The target is a DUF5615 family PIN-like protein from an Anaerolineae bacterium. Its site combines helices, a strand and nearby loops.

Target sequence: MNREPPRLILDEHIWRGLVKIFSVEGYDVVHIVDLGGRGMSDSEVMALAEQENRVVLTFNSRDYVPLAIGWFEQAREHPGVLLSPELSRGELQRRIRVFLENTAADDMCNQIRWLSDFTTG

The starting design is an 84-residue minibinder: QMSLEELAEALVELVRKALESGKLGKDEKARLQGFYNRPLKRDTDDPEEKKARIEIMKAVLESLKKRDPEAYESLAKKVEELEQ

Modelled complex:
């Protein structure tokens, strides 16, 4: 059982500054562009996330929910998908911090979660 | 007519019963644990999140069809009505 915080991969449209912010705090966060993944399809991002054991953080629930359902239907495991509306940089940072502080990597296995679940209020 | 929140709570209860039954295989447990272990929070007004939660509910409900076809039929109809 992995009690460490989730490792994240941020999709193309998420502010890259979050990588440094959370890395300084000791978390393992990468951005898809920094892995050479600009232009990857969402299916390819999911497969990379599986390979690297990282939770995908994305604004694109429209595409990722059907992908994750497809994986569920095939009984294919994944490290998790974290969905968010587009938020200000500050609010995004605050919610991601709550998520990382309160979630173990094993808690995200096969899960679809929303950043709306990780507010202080 | 059941709200989205009430349907989510009913489905969580069915999933909890299935997980507690001791009758699920390893693959069945993995499928169920991944998609529906929390009720819908009351405070979501985001139409895209609502639509996504309905799609997830339908997928989870379909996976339970063989185990409890009566509950499946009842909840499936109500999920369909909610989409209206």
């Amino acid at each position: 059982m992995n009690r460490e915080p989730p490792r994240l991969i941020l999709d193309e449209h998420i502010w890259r500054g979050l990588v440094k912010i959370f890395s300084v705090e000791g978390y393992d966060v990468v951005h898809i562009v920094d892995l050479g993944g600009r232009g990857m399809s969402d299916s390819e991002v999911m497969a990379l996330a599986e390979q690297e054991n990282r939770v995908v953080l994305t604004f694109n629930s429209r595409d990722y929910v059907p992908l994750a359902i497809g994986w569920f239907e095939q009984a294919r495991e994944h490290p998790g998908v974290l969905l968010s509306p587009e938020l200000s940089r500050g609010e995004l940072q605050r919610r991601i911090r709550v998520f990382l502080e309160n979630t173990a990597a094993d808690d995200m296995c096969n899960q679809i979660r929303w950043l709306s679940d990780f507010t202080t209020g | 007519q059941m709200s989205l929140e009430e349907l989510a709570e009913a489905l969580v209860e069915l999933v909890r019963k299935a997980l507690e039954s001791g009758k699920l295989g390893k693959d069945e447990k993995a499928r169920l644990q991944g998609f529906y272990n929390r009720p819908l929070k009351r405070d979501t007004d985001d139409p895209e999140e609502k639509k996504a939660r309905i799609e997830i509910m339908k997928a989870v409900l379909e996976s339970l069809k063989k185990r409890d076809p009566e509950a499946y039929e009842s909840l499936a109809k109500k999920v369909e009505e909610l989409e209206q």

The binder's second and third helices face a nonpolar patch formed by the target's Val65, Ile69, Phe72, Ile112 and Trp114, with charged residues around it. All structures and binding effects here are computed, not measured.

## Trial 1: positions 30 and 55

What comes of changing alanine 30 to serine and glutamate 55 to tyrosine? Ala30 grazes the target's Glu77 and Asn110, and Glu55 its Val65 and Ile69. The pair is predicted to diminish binding sharply. No reliable pose emerges, and such faint original contacts don't explain why.

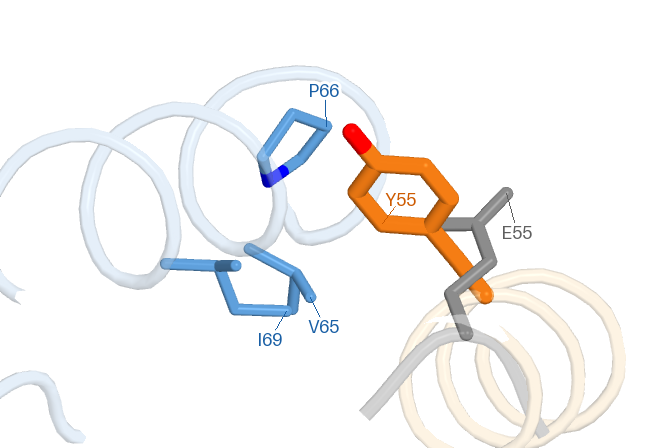
Glutamate 55 to tyrosine near Val65, Pro66 and Ile69, with the old side chain gray, the new one orange and the target blue. Only one of the repeated predictions is pictured each time, with dashes for its possible hydrogen bonds; the text follows the consensus of the predictions, so the two can differ.

## Trial 2: positions 34 and 59

Gly34 brushes target residues 110 to 112, while Ala59 rests on Ile69 and Phe72. How do glycine 34 to histidine and alanine 59 to methionine fare? They are predicted to be very damaging. The binder finds no settled position, perhaps because one or both side chains are too bulky.

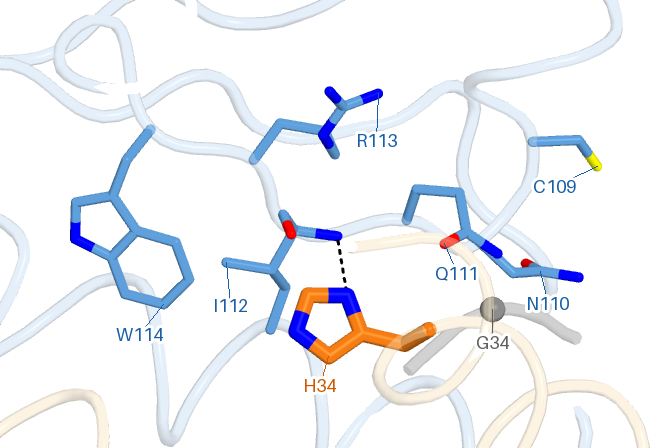
Glycine 34 to histidine beside the target's Asn110, Gln111 and Ile112.

## Trial 3: positions 53 and 60

What about arginine 53 to asparagine with valine 60 to leucine? Arg53 lies against the target's Trp114 and forms a salt bridge with Asp117; Val60 meets Phe72. The edits are predicted to be very harmful, leaving no dependable pose. Short, neutral asparagine probably cannot replace arginine's contacts, though leucine may also contribute.

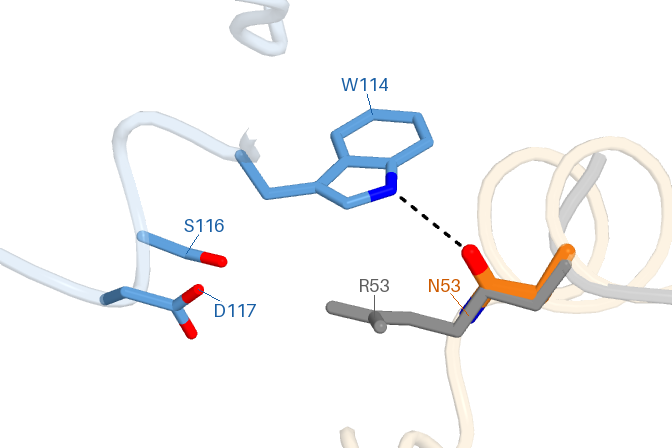
Arginine 53 to asparagine near the target's Trp114, Ser116 and Asp117.

## Trial 4: positions 12 and 52

Val12 has no lasting target contact, and Ala52 sits against the target's Val65. What follows from valine 12 to lysine and alanine 52 to glycine? Together they are predicted to boost binding, and become the running best.

Lys12 stays off the interface, and Gly52 only skims Val65 and Trp114. The hydrogen bond with the target's Gln111 passes from the backbone of binder Gln33 to that of Gly34, so losing a methyl group may let the binder settle differently.

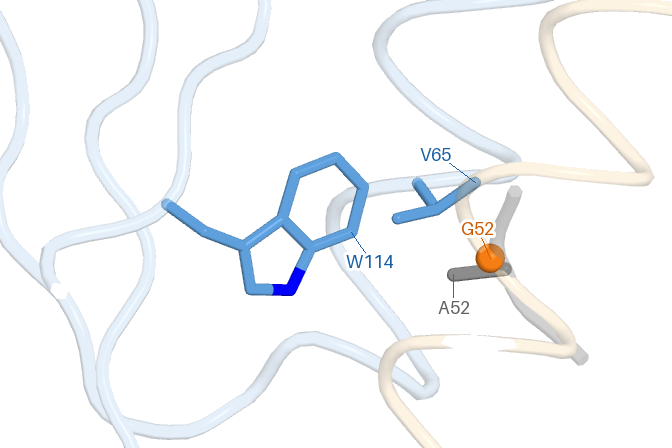
Alanine 52 to glycine beside the target's Val65 and Trp114.

## Trial 5: positions 30, 34 and 76

How does the design take alanine 30 to phenylalanine, glycine 34 to serine and alanine 76 to serine? Ala30 hardly reaches the target, Gly34 bonds to its Gln111, and Ala76 makes no steady contact. The set is predicted to be advantageous and is carried forward.

Phe30 lies against the target's Ala75 and Glu77, while Ser34 keeps the backbone bond and adds contact with Asn110. Covering this loop surface plausibly outweighs losses elsewhere, including binder Glu48's salt bridge to Arg62.

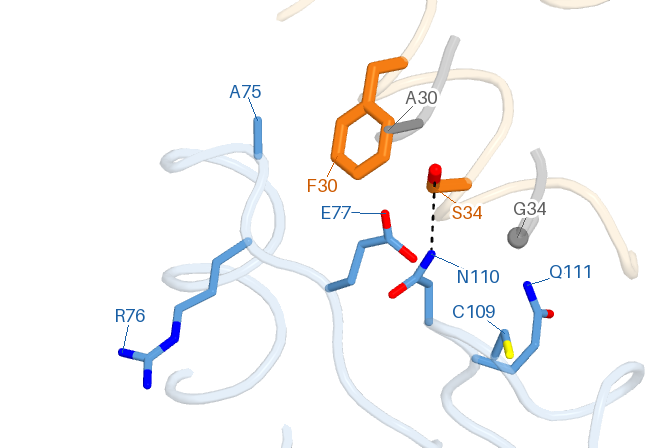
Alanine 30 to phenylalanine and glycine 34 to serine near the target's Ala75, Glu77, Asn110 and Gln111.

## Trial 6: positions 31 and 48

Arg31 leans on the target's Phe72 and Glu73, and Glu48 grazes Ser61 and Arg62. What do arginine 31 to tyrosine and glutamate 48 to valine bring? They are predicted to diminish binding.

Tyr31 keeps only Phe72, and Val48 brushes Ser61. The target's Asp117 trades its salt bridge from binder Arg53 to Lys41, and Ala59 leaves Phe72. Losing a positive charge beside acidic Glu73 may be part of the cost.

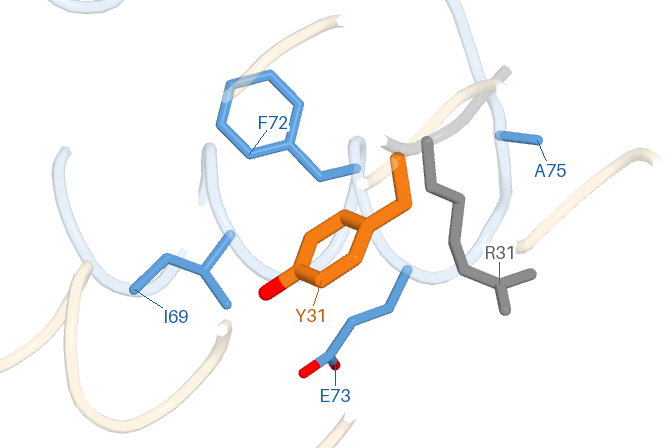
Arginine 31 to tyrosine beside the target's Phe72 and Glu73.

## Trial 7: positions 53 and 59

What happens with arginine 53 to proline and alanine 59 to proline? Arg53 engages the target's Trp114 and Asp117, and Ala59 its Ile69 and Phe72. The prediction is severely damaging, with no credible pose. Proline lacks the backbone hydrogen a helix needs, so two probably distort the third helix.

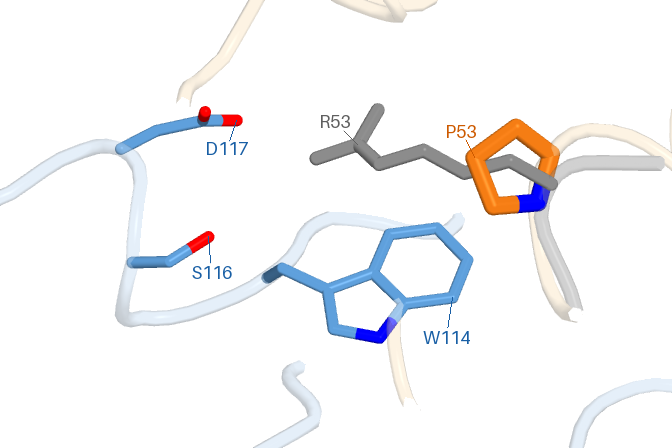
Arginine 53 to proline, overlaid on the earlier pose near the target's Trp114 and Asp117.

## Trial 8: positions 35, 49 and 60

By now Phe35 only grazes the target's Gln111, and Val60 its Phe72, while Glu49 contacts Trp114 and hydrogen-bonds to Ser116, close to like-charged Asp117. How do phenylalanine 35 to leucine, glutamate 49 to arginine and valine 60 to glutamine perform? They are predicted to diminish binding greatly. No pose is convincing; giving up the Ser116 bond may cost more than relieving repulsion gains.

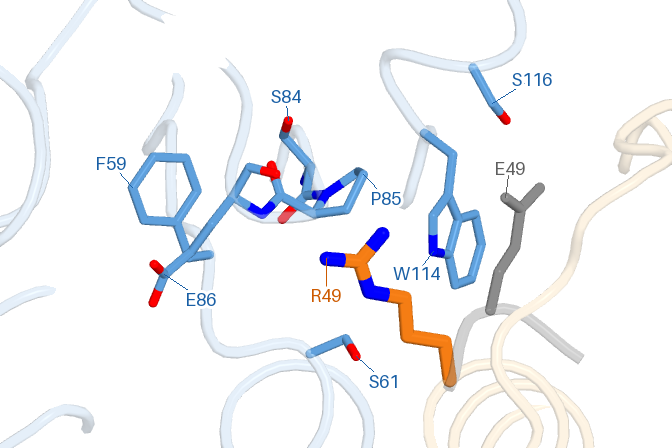
Glutamate 49 to arginine, overlaid on the earlier pose near the target's Trp114 and Ser116.

## Trial 9: positions 31 and 49

And arginine 31 to methionine with glutamate 49 to histidine? Arg31 covers the target's Phe72 and Glu73, and Glu49 its Trp114 and Ser116. This pair is predicted to be highly harmful. The binder's placement becomes uncertain, possibly because charged contacts change at both ends of the site.

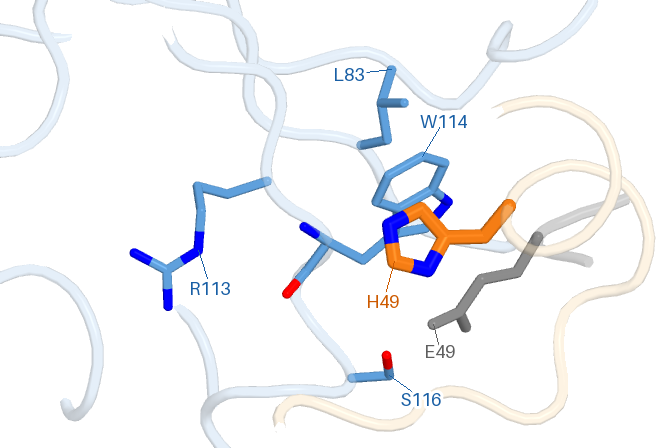
Glutamate 49 to histidine, overlaid on the earlier pose near the target's Trp114 and Ser116.

## Trial 10: positions 49, 53 and 56

Glu49, Arg53 and Ile56 all touch the target's Trp114, and Ile56 also meets Val65, Ile69 and Ile112. What results from glutamate 49 to aspartate, arginine 53 to methionine and isoleucine 56 to methionine? The trio is predicted to be very damaging, without a trustworthy pose. The edits retain acidity at 49 and nonpolar character at 56, so reach and shape may matter too.

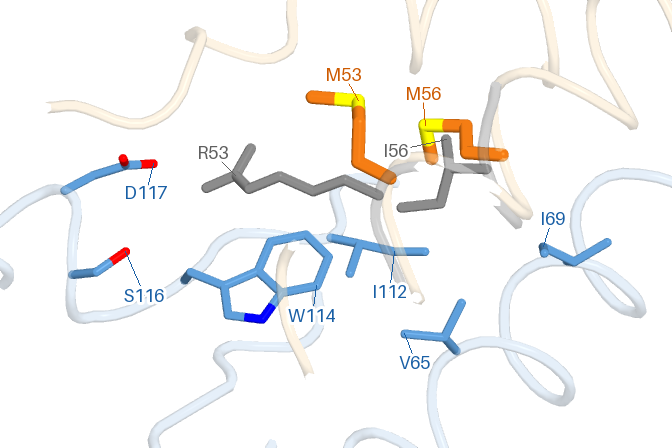
Isoleucine 56 and arginine 53 to methionine, overlaid on the earlier pose near the target's Ile69, Ile112 and Trp114.

## Trial 11: positions 38 and 55

Where do arginine 38 to glutamine and glutamate 55 to aspartate lead? Arg38 presses on the target's Gln111 and like-charged Arg113; Glu55 skims Val65, Pro66 and Ile69. The edits are predicted to be helpful and join the running best.

Gln38 hydrogen-bonds to the backbone of the target's Ile112, and Asp55 remains peripheral. Binder Lys41 gains a salt bridge to Asp117, though Ile56 leaves Val65. Exchanging repulsion for a hydrogen bond is a likely benefit.

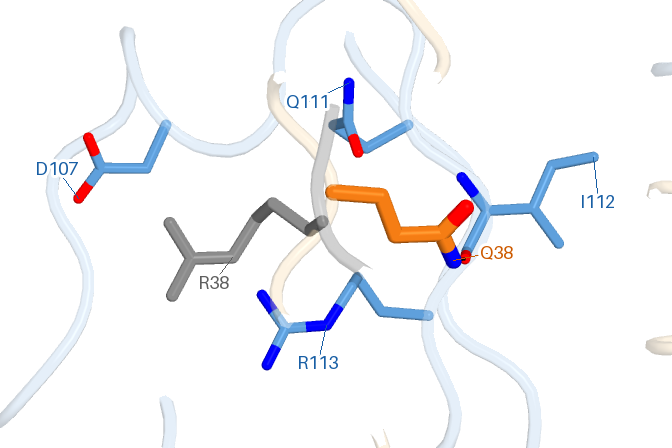
Arginine 38 to glutamine beside the target's Gln111, Ile112 and Arg113.

## Trial 12: positions 30, 38 and 52

Phe30 now spans the target's Ala75, Arg76, Glu77 and Asn110, Gln38 bonds to Ile112, and Gly52 skims Val65 and Trp114. What of phenylalanine 30 to alanine, glutamine 38 to glycine and glycine 52 to alanine? They are predicted to diminish binding steeply.

Ala30 loses steady contact, Gly38 bonds through its backbone to Gln111 instead, and binder Lys41 loses its salt bridge. Ala52's closer contact with Val65 and Trp114 apparently cannot compensate.

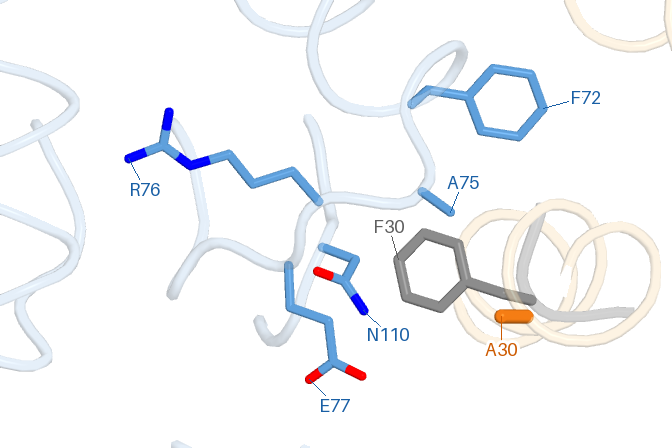
Phenylalanine 30 to alanine near the target's Ala75, Arg76, Glu77 and Asn110.

## Trial 13: positions 31, 49 and 60

How do arginine 31, glutamate 49 and valine 60 fare when each changes to methionine? Arg31 hydrogen-bonds to the target's Glu73 backbone, Glu49 bonds to Ser116, and Val60 touches Phe72. The combination is predicted to be strongly harmful.

Met31 and Met49 preserve the packing but lose the hydrogen bonds, and Met60 leaves Phe72. Binder Ser34's bond and Lys41's salt bridge also disappear. Nonpolar contact alone seems insufficient.

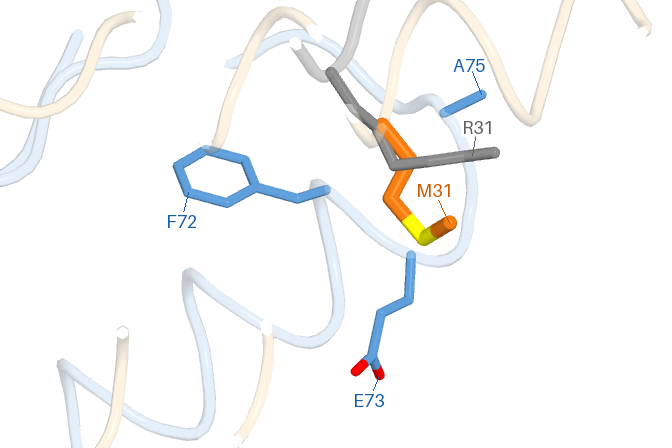
Arginine 31 to methionine beside the target's Phe72 and Glu73.

## Trial 14: positions 9 and 48

Glu9 makes no steady target contact, while Glu48 now hydrogen-bonds to the target's Ser61. What do glutamate 9 to lysine and glutamate 48 to lysine do? They are predicted to boost binding, giving a new running best.

Lys9 remains off the interface, Lys48 merely brushes Ser61, and binder Arg53 loses its salt bridge to Asp117. The contacts don't explain the gain.

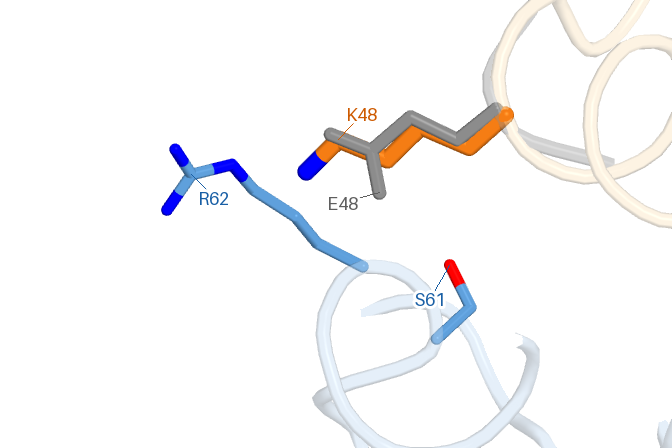
Glutamate 48 to lysine near the target's Ser61 and Arg62.

## Trial 15: positions 30 and 53

What follows phenylalanine 30 to tyrosine and arginine 53 to glutamine? Phe30 covers the target's loop around Arg76, and Arg53 lies on Trp114. The pair is predicted to be very damaging.

The binder adopts another pose, with Tyr30 hydrogen-bonding to the backbones of the target's Phe59 and Ser84, and Gln53 making no steady contact. Either the added hydroxyl or the shorter side chain at 53 could prompt the move.

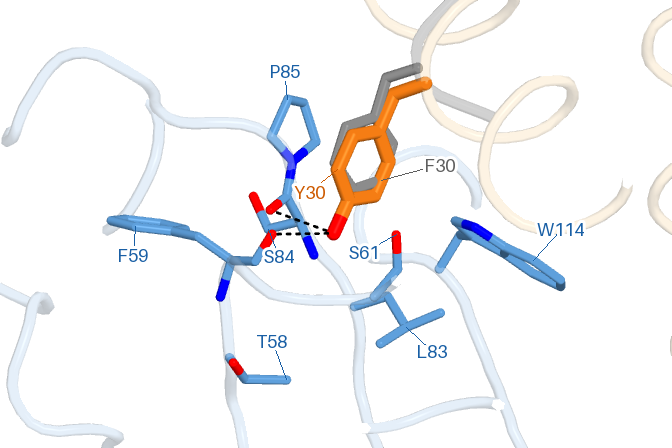
Phenylalanine 30 to tyrosine, with the old binder overlaid on the variant's pose near the target's Phe59, Ser84 and Trp114.

## Trial 16: positions 56 and 60

Ile56 touches the target's Ile69, Ile112 and Trp114, and Val60 its Phe72. How do isoleucine 56 to valine and valine 60 to isoleucine compare? The swap is predicted to diminish binding substantially.

Ile60 still meets Phe72, but Val56 reaches only Ile69, and binder Arg53 leaves Trp114. One missing carbon at 56 probably leaves the patch underfilled.

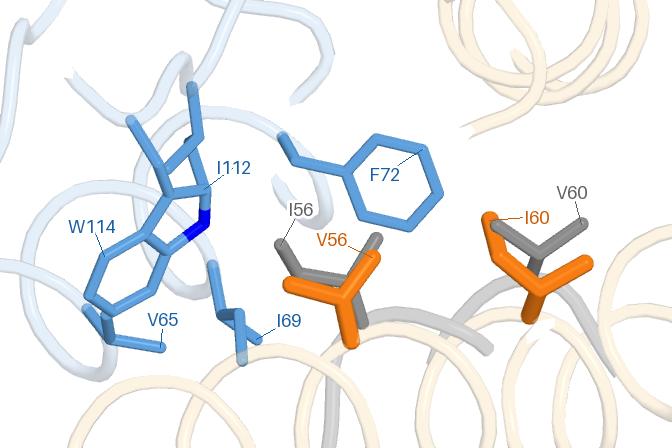
Isoleucine 56 to valine and valine 60 to isoleucine near the target's Ile69, Phe72, Ile112 and Trp114.

## Trial 17: positions 49, 56 and 60

What about glutamate 49 to lysine, isoleucine 56 to alanine and valine 60 to phenylalanine? Glu49 bonds to the target's Ser116, Ile56 fills the nonpolar patch, and Val60 meets Phe72. These edits are predicted to be severely harmful, and no firm pose remains. Alanine likely leaves a gap, though either other edit could contribute.

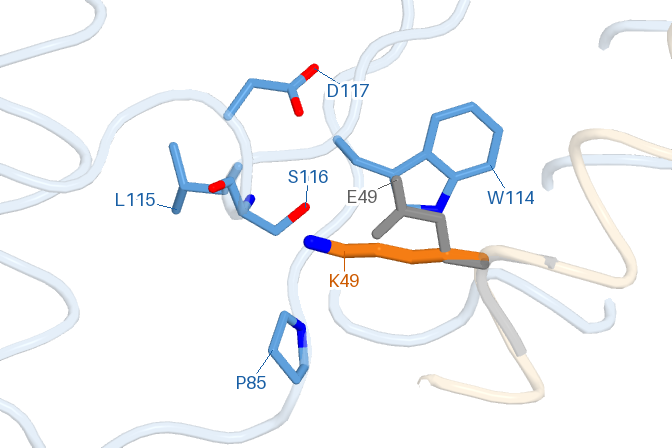
Glutamate 49 to lysine, overlaid on the earlier pose near the target's Trp114, Ser116 and Asp117.

## What the target wants

The overall best comes from trial 14 and retains the edits of trials 4, 5 and 11. It is predicted to bind far better than the start, with a confidently modelled interface.

Final sequence: QMSLEELAKALKELVRKALESGKLGKDEKFRLQSFYNQPLKRDTDDPKEKKGRIDIMKAVLESLKKRDPEAYESLSKKVEELEQ

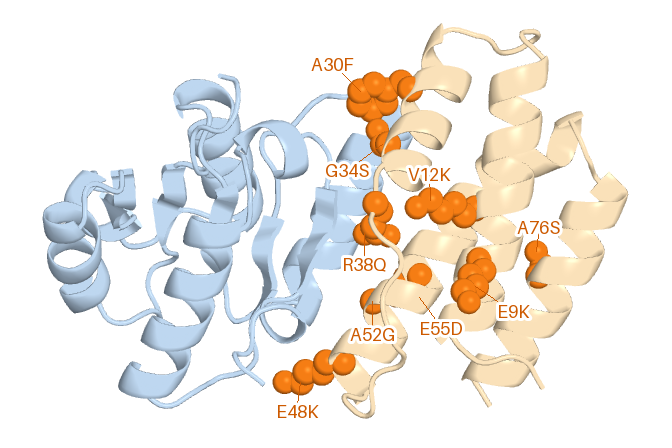
The final complex, with the target pale blue, the binder pale orange and side chains differing from the start as orange spheres.

Because edits always come in groups, individual preferences are inferences. The predictions favor binder Ile56 against the target's Ile69, Ile112 and Trp114, with compact Ala59 and Val60 on Phe72. Long Glu49 and Arg53 flank Trp114, the glutamate also bonding to Ser116, while Lys41 pairs with Asp117.

They also favor a nonpolar ring at binder position 30 over the target's loop, and arginine at 31 beside Phe72 and Glu73. Small Ser34 and neutral Gln38 supply hydrogen bonds to the target's strand, and glycine is the favored residue at 52.

The predictions argue against positive charge facing the target's Arg113, prolines in the binder's third helix, shrinking position 56, enlarging 59 or 60, and replacing the charged residues at 31, 49 and 53.